Changing a minibinder against a GAF domain

The target is a GAF domain-containing protein from Alphaproteobacteria.

Target sequence: MIYDQLHAACAALGTRLFTVTVQDLTLDVARRAYTSHPMEYPVSGTKPLTRDGWYDHCITGQQTFVANTTPEFAKYFFDHALISSLGLGSCINIPLVENGAVLGTVNLLAEEHHFTPEKLAAYEALVAQHHTALAAEMAKG

Starting binder sequence: GVELEVDDSEFKDNPEALEFLAEFQEEMEEELAEILAAGLSEEEQQEALNEWYERELEAADNETDQEVIKAALTAAYRQYFPPMKV

Predicted structure:
Amino acid sequence: MIYDQLHAACAALGTRLFTVTVQDLTLDVARRAYTSHPMEYPVSGTKPLTRDGWYDHCITGQQTFVANTTPEFAKYFFDHALISSLGLGSCINIPLVENGAVLGTVNLLAEEHHFTPEKLAAYEALVAQHHTALAAEMAKG
Amino acid sequence: GVELEVDDSEFKDNPEALEFLAEFQEEMEEELAEILAAGLSEEEQQEALNEWYERELEAADNETDQEVIKAALTAAYRQYFPPMKV
């Protein structure tokens, strides 16, 4: 299973919480397809994404969102209190782009300041290496 | 009414933690019901919940009570404010 493989690789680099979300741009909803923390972030249900600065950057702009401190992601992540309760202080969302659209995002959370330029490059390389398999799995719906 | 389904599995052998959970869960259900009924936007409701949680966590007497409060917050998000950026 590609999500398990990517999770293990990200954990080896220091990721503490790993999820995958999949976009349905026709219905304008997202769903969580994989989670390392099923009590806090279960793989159930769909929800529209708020059209905020995060959405403009990550989904519309197709660029990795990066926040290395709680104040940075708290602007867009209403669940920042839950994230902090897990001892986490940084996050990135890496969009997987296919045919000009975001199929989904790979979401990585870790301790404050984890996502240095070097770590970002390593995580982006992992996602790129697995692009075809990720795209195929996300497309299954 | 608000009915939270808090995972109490880690507290099964701690009667004092279970007593605190029962009291705290009732208080959280009442607070969440007030937040949902206040005519607030969803964003404002989420902020109000977060502010209440932070006050309760800061006021907690010990680490076990903090874990109970966190378990209750987890249930509230899962049931009423599911996040999707994570």

All structures and outcomes below are model predictions, and none was measured in an experiment.

Step 1. What follows from changing proline 83 to serine and valine 86 to isoleucine in the binder's C-terminal tail? Result: The variant is a better predicted binder than the start and becomes the current lead. Ser83 keeps the backbone hydrogen bond to target Arg32 but gives up proline's contacts with Tyr41, Phe78 and Asp79. The larger Ile86 still touches target Tyr41, Phe77 and Leu109 and also reaches Ile83. Neither change can be credited separately.

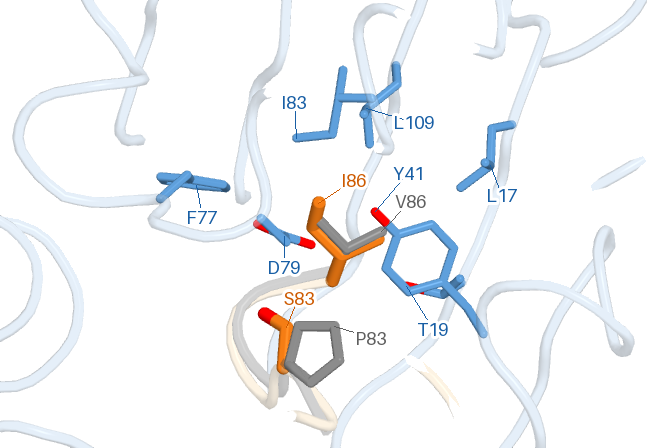
Proline 83 to serine and valine 86 to isoleucine near target Tyr41, Phe77 and Ile83, with old side chains gray, new ones orange and target residues blue. Each close-up shows one of several predicted models, with close polar atoms joined by dashes; the text goes by what most predictions agree on, which may be fewer bonds.

Step 2. How does the binder fare with glutamate 42 to aspartate and glutamine 46 to leucine, both in helix 2? Result: Computed binding goes down sharply, and the lead stays. Asp42, one carbon shorter, loses the salt bridge to target Lys47, while Leu46 rests on target Phe78 as glutamine did. Binder Tyr77 also loses its hydrogen bond to the Phe78 backbone. The lost polar links may explain the drop.

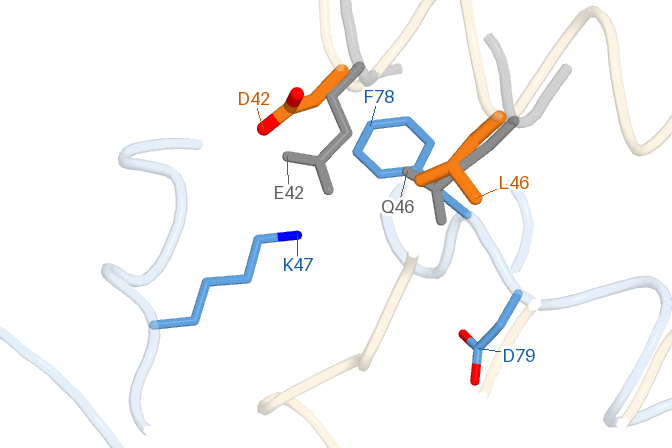
Glutamate 42 to aspartate and glutamine 46 to leucine, with target Lys47 and Phe78.

Step 3. What about arginine 78 to lysine in helix 3, with proline 82 to arginine in the tail? Result: The pair is predicted to be severely damaging and is dropped. The model cannot place this variant reliably. In the lead, Arg78 hydrogen-bonds to the backbone of target Met39 and touches Pro42, while Pro82 makes a backbone hydrogen bond to target Lys47. Losing arginine's reach or proline's rigidity could be responsible.

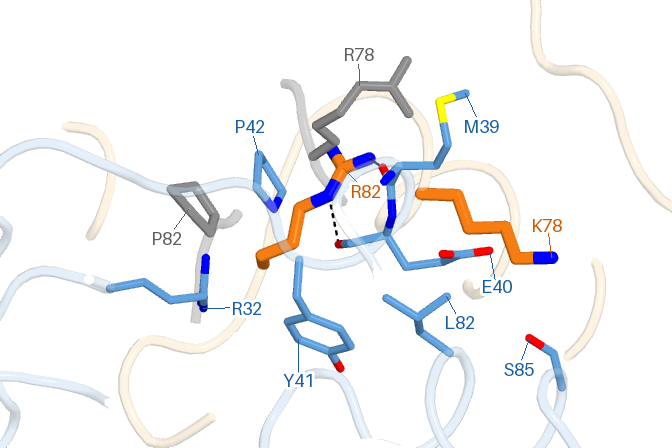
Arginine 78 to lysine and proline 82 to arginine, with target Arg32, Met39 and Pro42.

Step 4. What does lysine 85 to arginine do in the tail? Result: The predicted effect is positive, and this variant becomes the current lead. Like lysine, Arg85 forms a salt bridge with target Asp52, lies against Trp54 and Phe77, and hydrogen-bonds to Tyr76 and Asn93. Its broader charged tip adds a hydrogen bond to the Thr50 backbone, and binder Glu47 gains one to target His80. These may contribute to the gain.

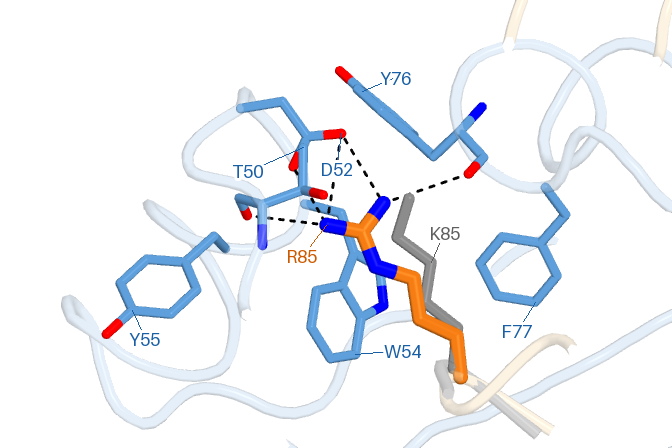
Lysine 85 to arginine, with target Thr50, Asp52, Trp54, Tyr76 and Phe77.

Step 5. How do aspartate 61 to alanine, in a binder loop, and isoleucine 86 to valine compare with the lead? Result: The variant is far inferior by the score and is set aside. Position 61 has no lasting target contact in either form. Val86 loses target Ile83, and binder Glu47 loses its contacts with target Phe78 and His80. These differences do not clearly explain so large a fall.

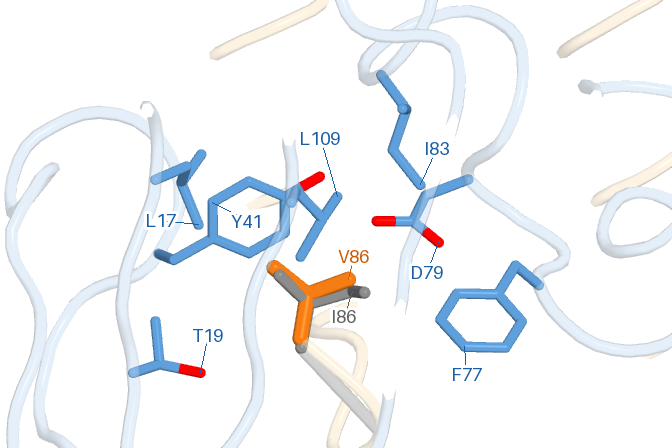
Isoleucine 86 to valine, with target Tyr41, Phe77, Ile83 and Leu109.

Step 6. What happens with methionine 84 to proline in the tail? Result: The change is predicted to be tolerated, with no real gain, so the lead stays. Met84 stretches across target Ala30, Arg31, Arg32, Thr46 and Lys47, whereas Pro84 touches only Lys47. Either the wider contact is worth little or a stiffer tail makes up for it.

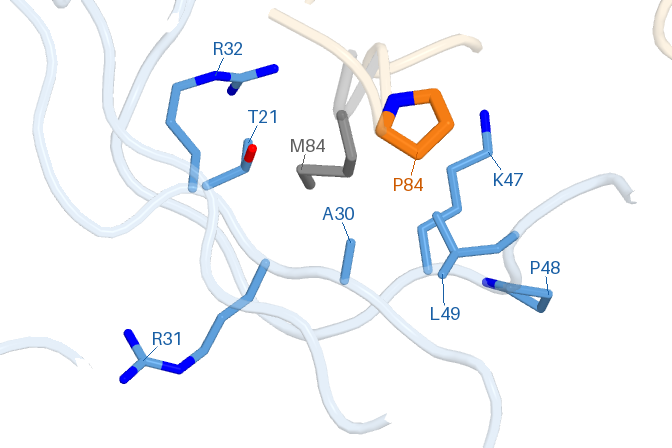
Methionine 84 to proline, with target Ala30, Arg31, Arg32 and Lys47.

Step 7. What comes of tryptophan 52 to phenylalanine in helix 2, together with isoleucine 86 to valine? Result: Computed binding is about level, and the lead is unchanged. Neither residue at binder position 52 steadily engages the target. Here Val86 keeps all of isoleucine's partners and adds a backbone hydrogen bond to target Thr19. Valine alone therefore seems an unlikely cause of the fall in step 5.

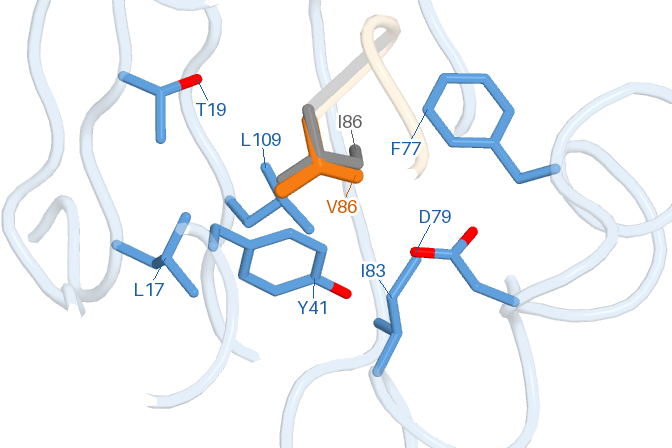
Isoleucine 86 to valine, with target Thr19, Tyr41, Phe77 and Ile83.

Step 8. What is the effect of glutamine 46 to alanine in helix 2 and lysine 70 to arginine in helix 3? Result: This is a much poorer predicted binder and is not kept. Ala46 still touches target Phe78, and Arg70 still touches Ser85. However, binder Glu43 and Glu47 lose Phe78, and Asn50 loses target His80, suggesting that helix 2 sits less snugly.

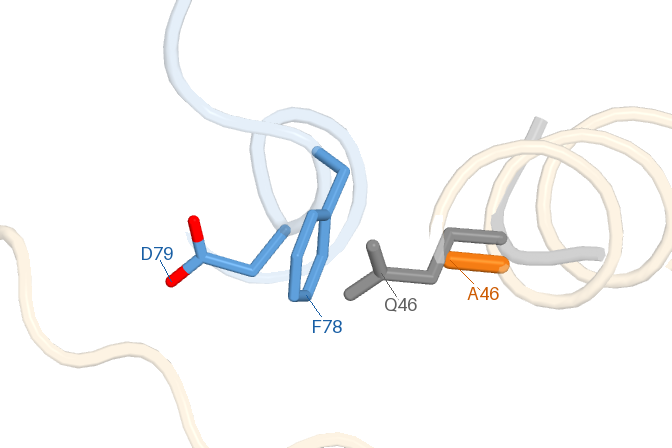
Glutamine 46 to alanine, with target Phe78 and Asp79.

Step 9. How does glutamate 27 to lysine in helix 1 combine with methionine 84 to proline and isoleucine 86 to valine? Result: Computed binding goes up, and all three changes enter the current lead. Position 27 has no stable target contact before or after. Pro84 keeps only target Lys47, and Val86 lets go of target Ile83. These contacts do not explain the gain. The tail changes brought no benefit earlier, which hints at the charge reversal, but Lys27 is never tested alone.

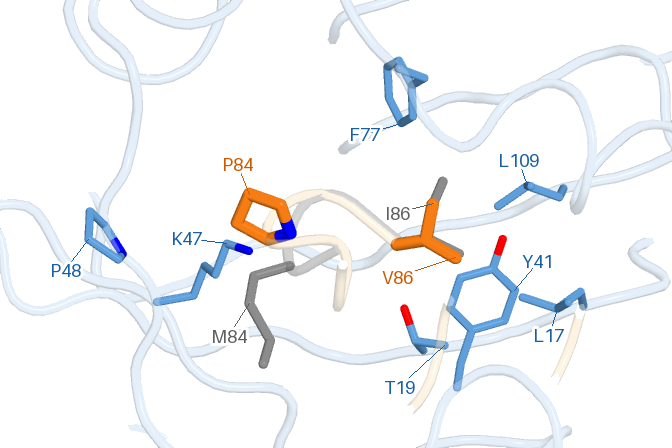
Methionine 84 to proline and isoleucine 86 to valine, with target Tyr41, Lys47, Phe77 and Leu109.

Step 10. What follows from phenylalanine 81 to tryptophan and arginine 85 to methionine in the tail? Result: The predicted effect is negative, so the lead stands. Phe81 only grazes target Lys47, and Trp81 finds no steady partner. Met85 stays against target Trp54 and Phe77 but cannot make arginine's polar links to Thr50, Asp52 and Tyr76. Binder Pro82 also loses its hydrogen bond to Lys47, so the cost could come from either change.

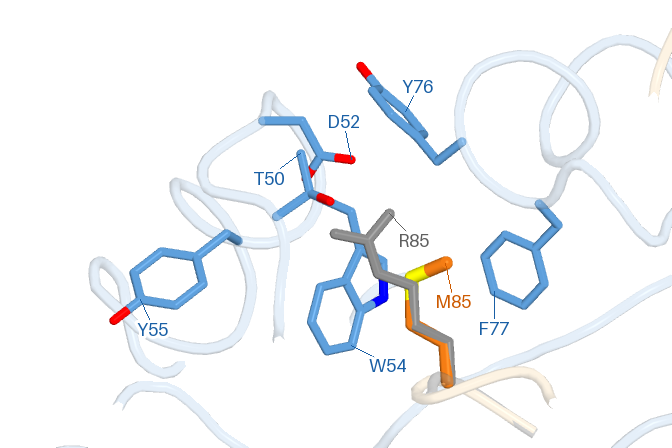
Arginine 85 to methionine, with target Thr50, Asp52, Trp54 and Phe77.

Step 11. What about glutamate 43 to lysine in helix 2, with phenylalanine 81 to histidine? Result: Computed binding falls steeply, and the pair is discarded. No dependable complex emerges. In the lead, Glu43 leans on target Phe78 and Phe81 has little target contact. The reversed charge or a disturbed tail might be responsible, but the contacts cannot say.

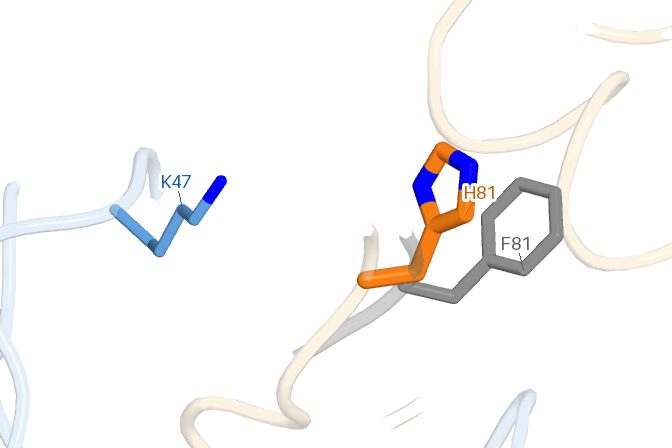
Phenylalanine 81 to histidine, with target Lys47.

Step 12. How does the binder take glutamate 43 to glutamine, arginine 78 to lysine and phenylalanine 81 to aspartate? Result: It is far inferior by the score, and the lead remains. Its position on the target is uncertain. The changes put at risk Glu43's contact with target Phe78 and Arg78's hold on Met39 and Pro42. Each of these positions also figured in an earlier large drop, so none can be singled out.

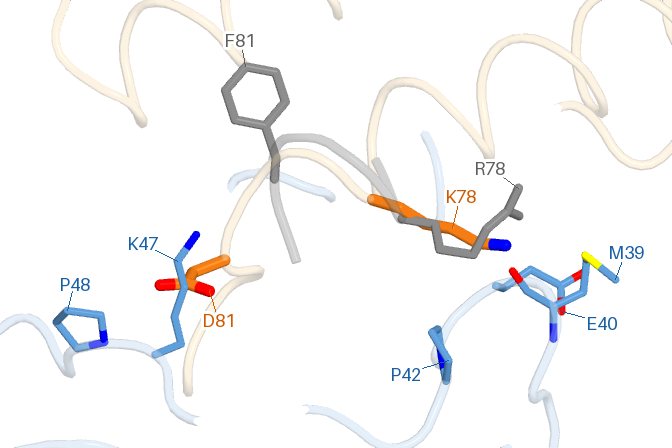
Arginine 78 to lysine and phenylalanine 81 to aspartate, laid onto the earlier design's pose beside target Met39, Pro42 and Lys47.

Step 13. What does tyrosine 77 to tryptophan do in helix 3? Result: The change is predicted to be highly damaging and is not adopted. Tyr77 hydrogen-bonds to the backbone of target Phe78 and nestles against Asp79 and Leu82. Trp77 touches all three but loses the hydrogen bond, while binder Glu47 and Asn50 lose contacts with target His80. The site appears to suit tyrosine's hydroxyl and smaller ring.

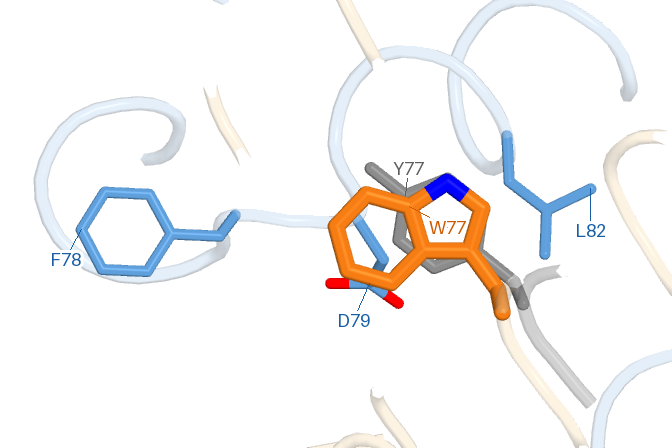
Tyrosine 77 to tryptophan, with target Phe78, Asp79 and Leu82.

Step 14. What comes of glutamine 46 to methionine and glutamate 54 to phenylalanine in helix 2, plus arginine 78 to tyrosine? Result: The variant is a far poorer predicted binder, leaving the lead in place. Met46 keeps target Phe78, and Phe54 settles against Ala81, which glutamate hardly reached. Tyr78 leaves target Met39 and Pro42 for a backbone hydrogen bond to Lys47. Binder Glu42 loses its salt bridge, and Glu67 nears the like-charged target Glu40. The binder seems to have shifted unfavorably.

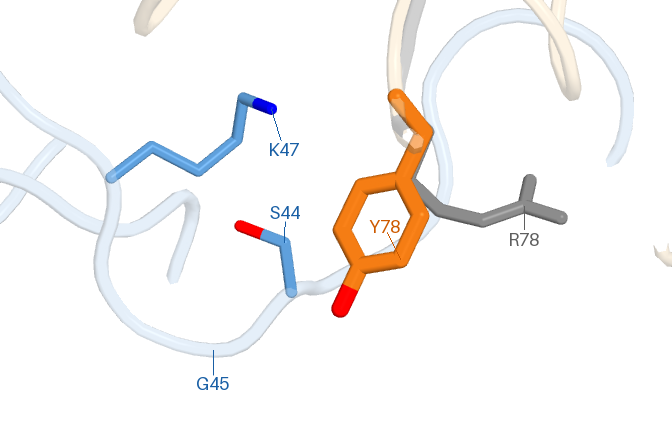
Arginine 78 to tyrosine, with the old binder laid onto the new pose beside target Ser44, Gly45 and Lys47.

Step 15. How do arginine 85 to tyrosine and valine 86 to tyrosine perform at the tail's end? Result: Computed binding goes down, and neither is carried forward. Tyr85 keeps the aromatic neighbors but trades the salt bridge with target Asp52 for a hydrogen bond. Tyr86 adds contacts with target Thr19, Asp79, Ile83 and Asn107. Yet binder Asn50, Thr74 and Pro82 each lose a contact, so the two rings may crowd the site.

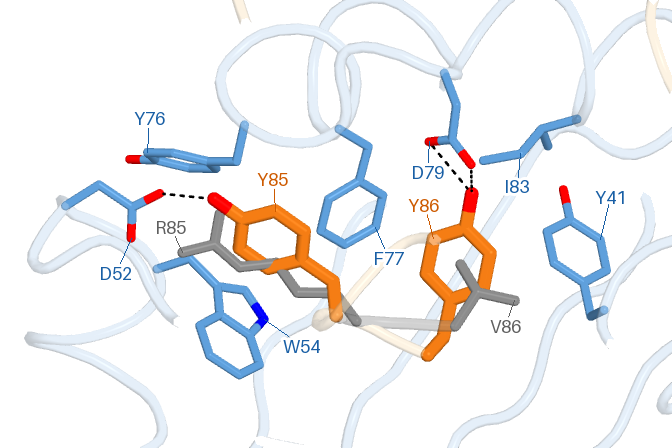
Arginine 85 to tyrosine and valine 86 to tyrosine, with target Tyr41, Asp52, Trp54 and Asp79.

Step 16. What is the effect of arginine 85 to glutamate? Result: The predicted effect is strongly negative, and Arg85 stays. The model finds no trustworthy binding arrangement. Glutamate would put a negative charge where arginine pairs with target Asp52, so repulsion is a likely cause.

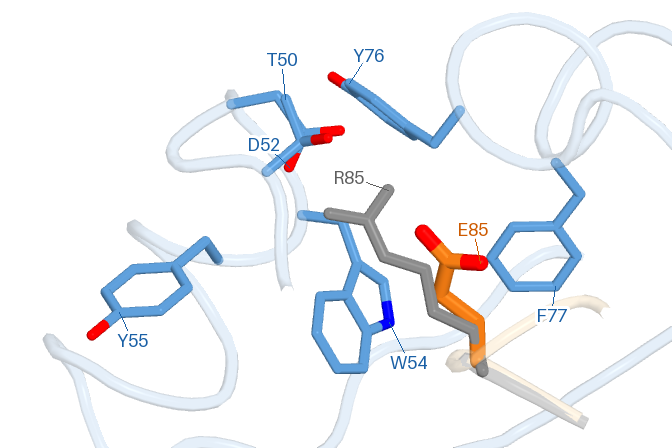
Arginine 85 to glutamate, with target Thr50, Asp52 and Trp54.

Step 17. What is the effect of arginine 85 to isoleucine? Result: The change is predicted to be tolerated but does not displace the lead. Ile85 loses the polar links to target Thr50, Asp52 and Tyr76, while keeping Trp54, Phe77 and the backbone hydrogen bond to Asn93. The salt bridge thus appears dispensable when a suitable nonpolar side chain meets those rings. This also weakens the case for blaming the lost charge in steps 10 and 15.

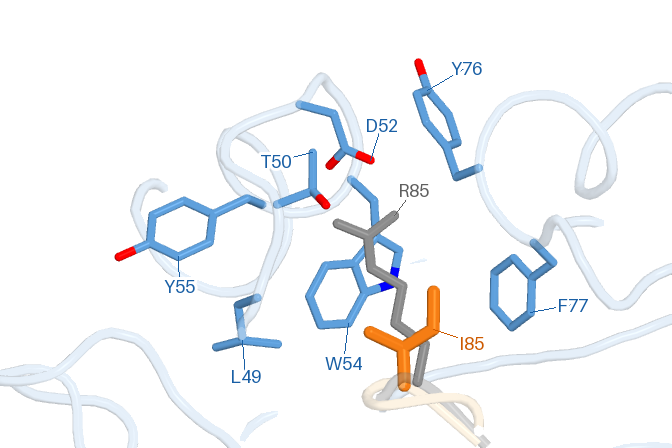
Arginine 85 to isoleucine, with target Asp52, Trp54 and Phe77.

Step 18. What happens with glutamate 42 to glycine and glutamate 47 to phenylalanine in helix 2, and leucine 73 to threonine in helix 3? Result: Computed binding drops heavily, so the lead holds. The variant cannot be placed with any certainty. The replaced residues supplied a salt bridge to target Lys47, a hydrogen bond to His80 and nonpolar contact with Ala81 and Leu82, respectively. Any of these could matter, and glycine may also weaken the helix.

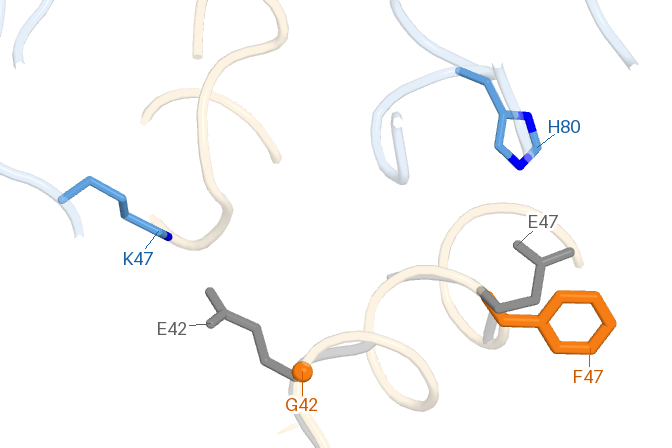
Glutamate 42 to glycine and glutamate 47 to phenylalanine, laid onto the earlier design's pose beside target Lys47 and His80.

Step 19. How do lysine 70 to arginine and leucine 73 to glutamine fare in helix 3? Result: The pair is predicted to be very damaging and is left out. Again the model gives no reliable placement. In the lead, Lys70 touches target Ser85 and Leu73 covers Ala81 and Leu82. Polar glutamine may suit that nonpolar patch poorly, although Arg70 also featured in the fall at step 8.

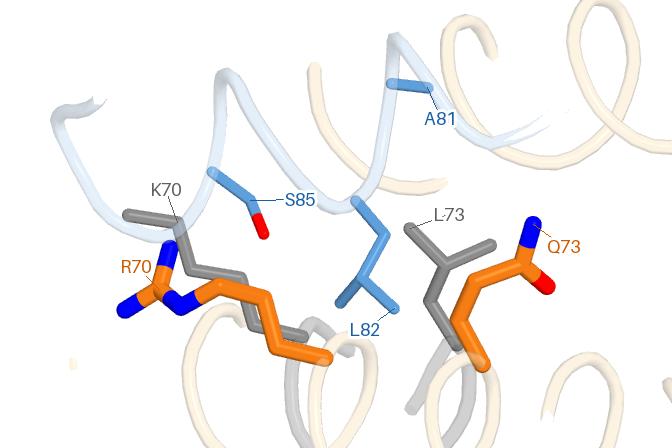
Lysine 70 to arginine and leucine 73 to glutamine, with target Ala81, Leu82 and Ser85.

The best design is the lead from step 9, a far better predicted binder than the start, with a confidently modelled interface. It differs from the start by glutamate 27 to lysine, proline 83 to serine, methionine 84 to proline and lysine 85 to arginine.

Final binder sequence: GVELEVDDSEFKDNPEALEFLAEFQEKMEEELAEILAAGLSEEEQQEALNEWYERELEAADNETDQEVIKAALTAAYRQYFPSPRV

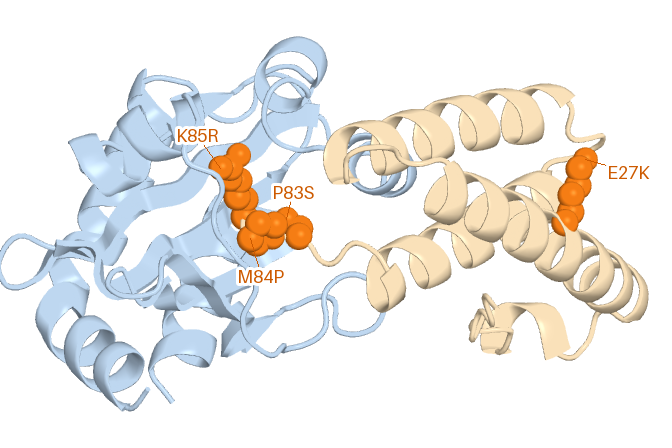
The whole final complex, with the target pale blue, the binder pale orange and side chains that differ from the start as orange spheres.

For this target, the predictions favor a tail held by backbone hydrogen bonds to target Arg32, Lys47 and Asn93. Binder position 85 does best with arginine or isoleucine against target Trp54 and Phe77, and arginine also pairs with Asp52. Position 86 suits valine or isoleucine against target Tyr41, Phe77 and Leu109, while position 84 accepts methionine or proline.

On the helices, the predictions favor Tyr77, whose hydroxyl can reach the backbone of target Phe78. They also favor keeping acidic Glu42 by target Lys47, Glu43 and Gln46 on Phe78, polar Glu47 and Asn50 by His80, Lys70 by Ser85, nonpolar Leu73 on Ala81 and Leu82, and Arg78 by Met39. That evidence is weaker, since those residues were changed only in combinations or, for Asn50, not at all.

The clearest things to avoid, by prediction, are glutamate at position 85 and tryptophan at 77. Paired tyrosines at the tail's end and combinations that replace Phe81 are also disfavored, and extra contacts alone do not promise better computed binding.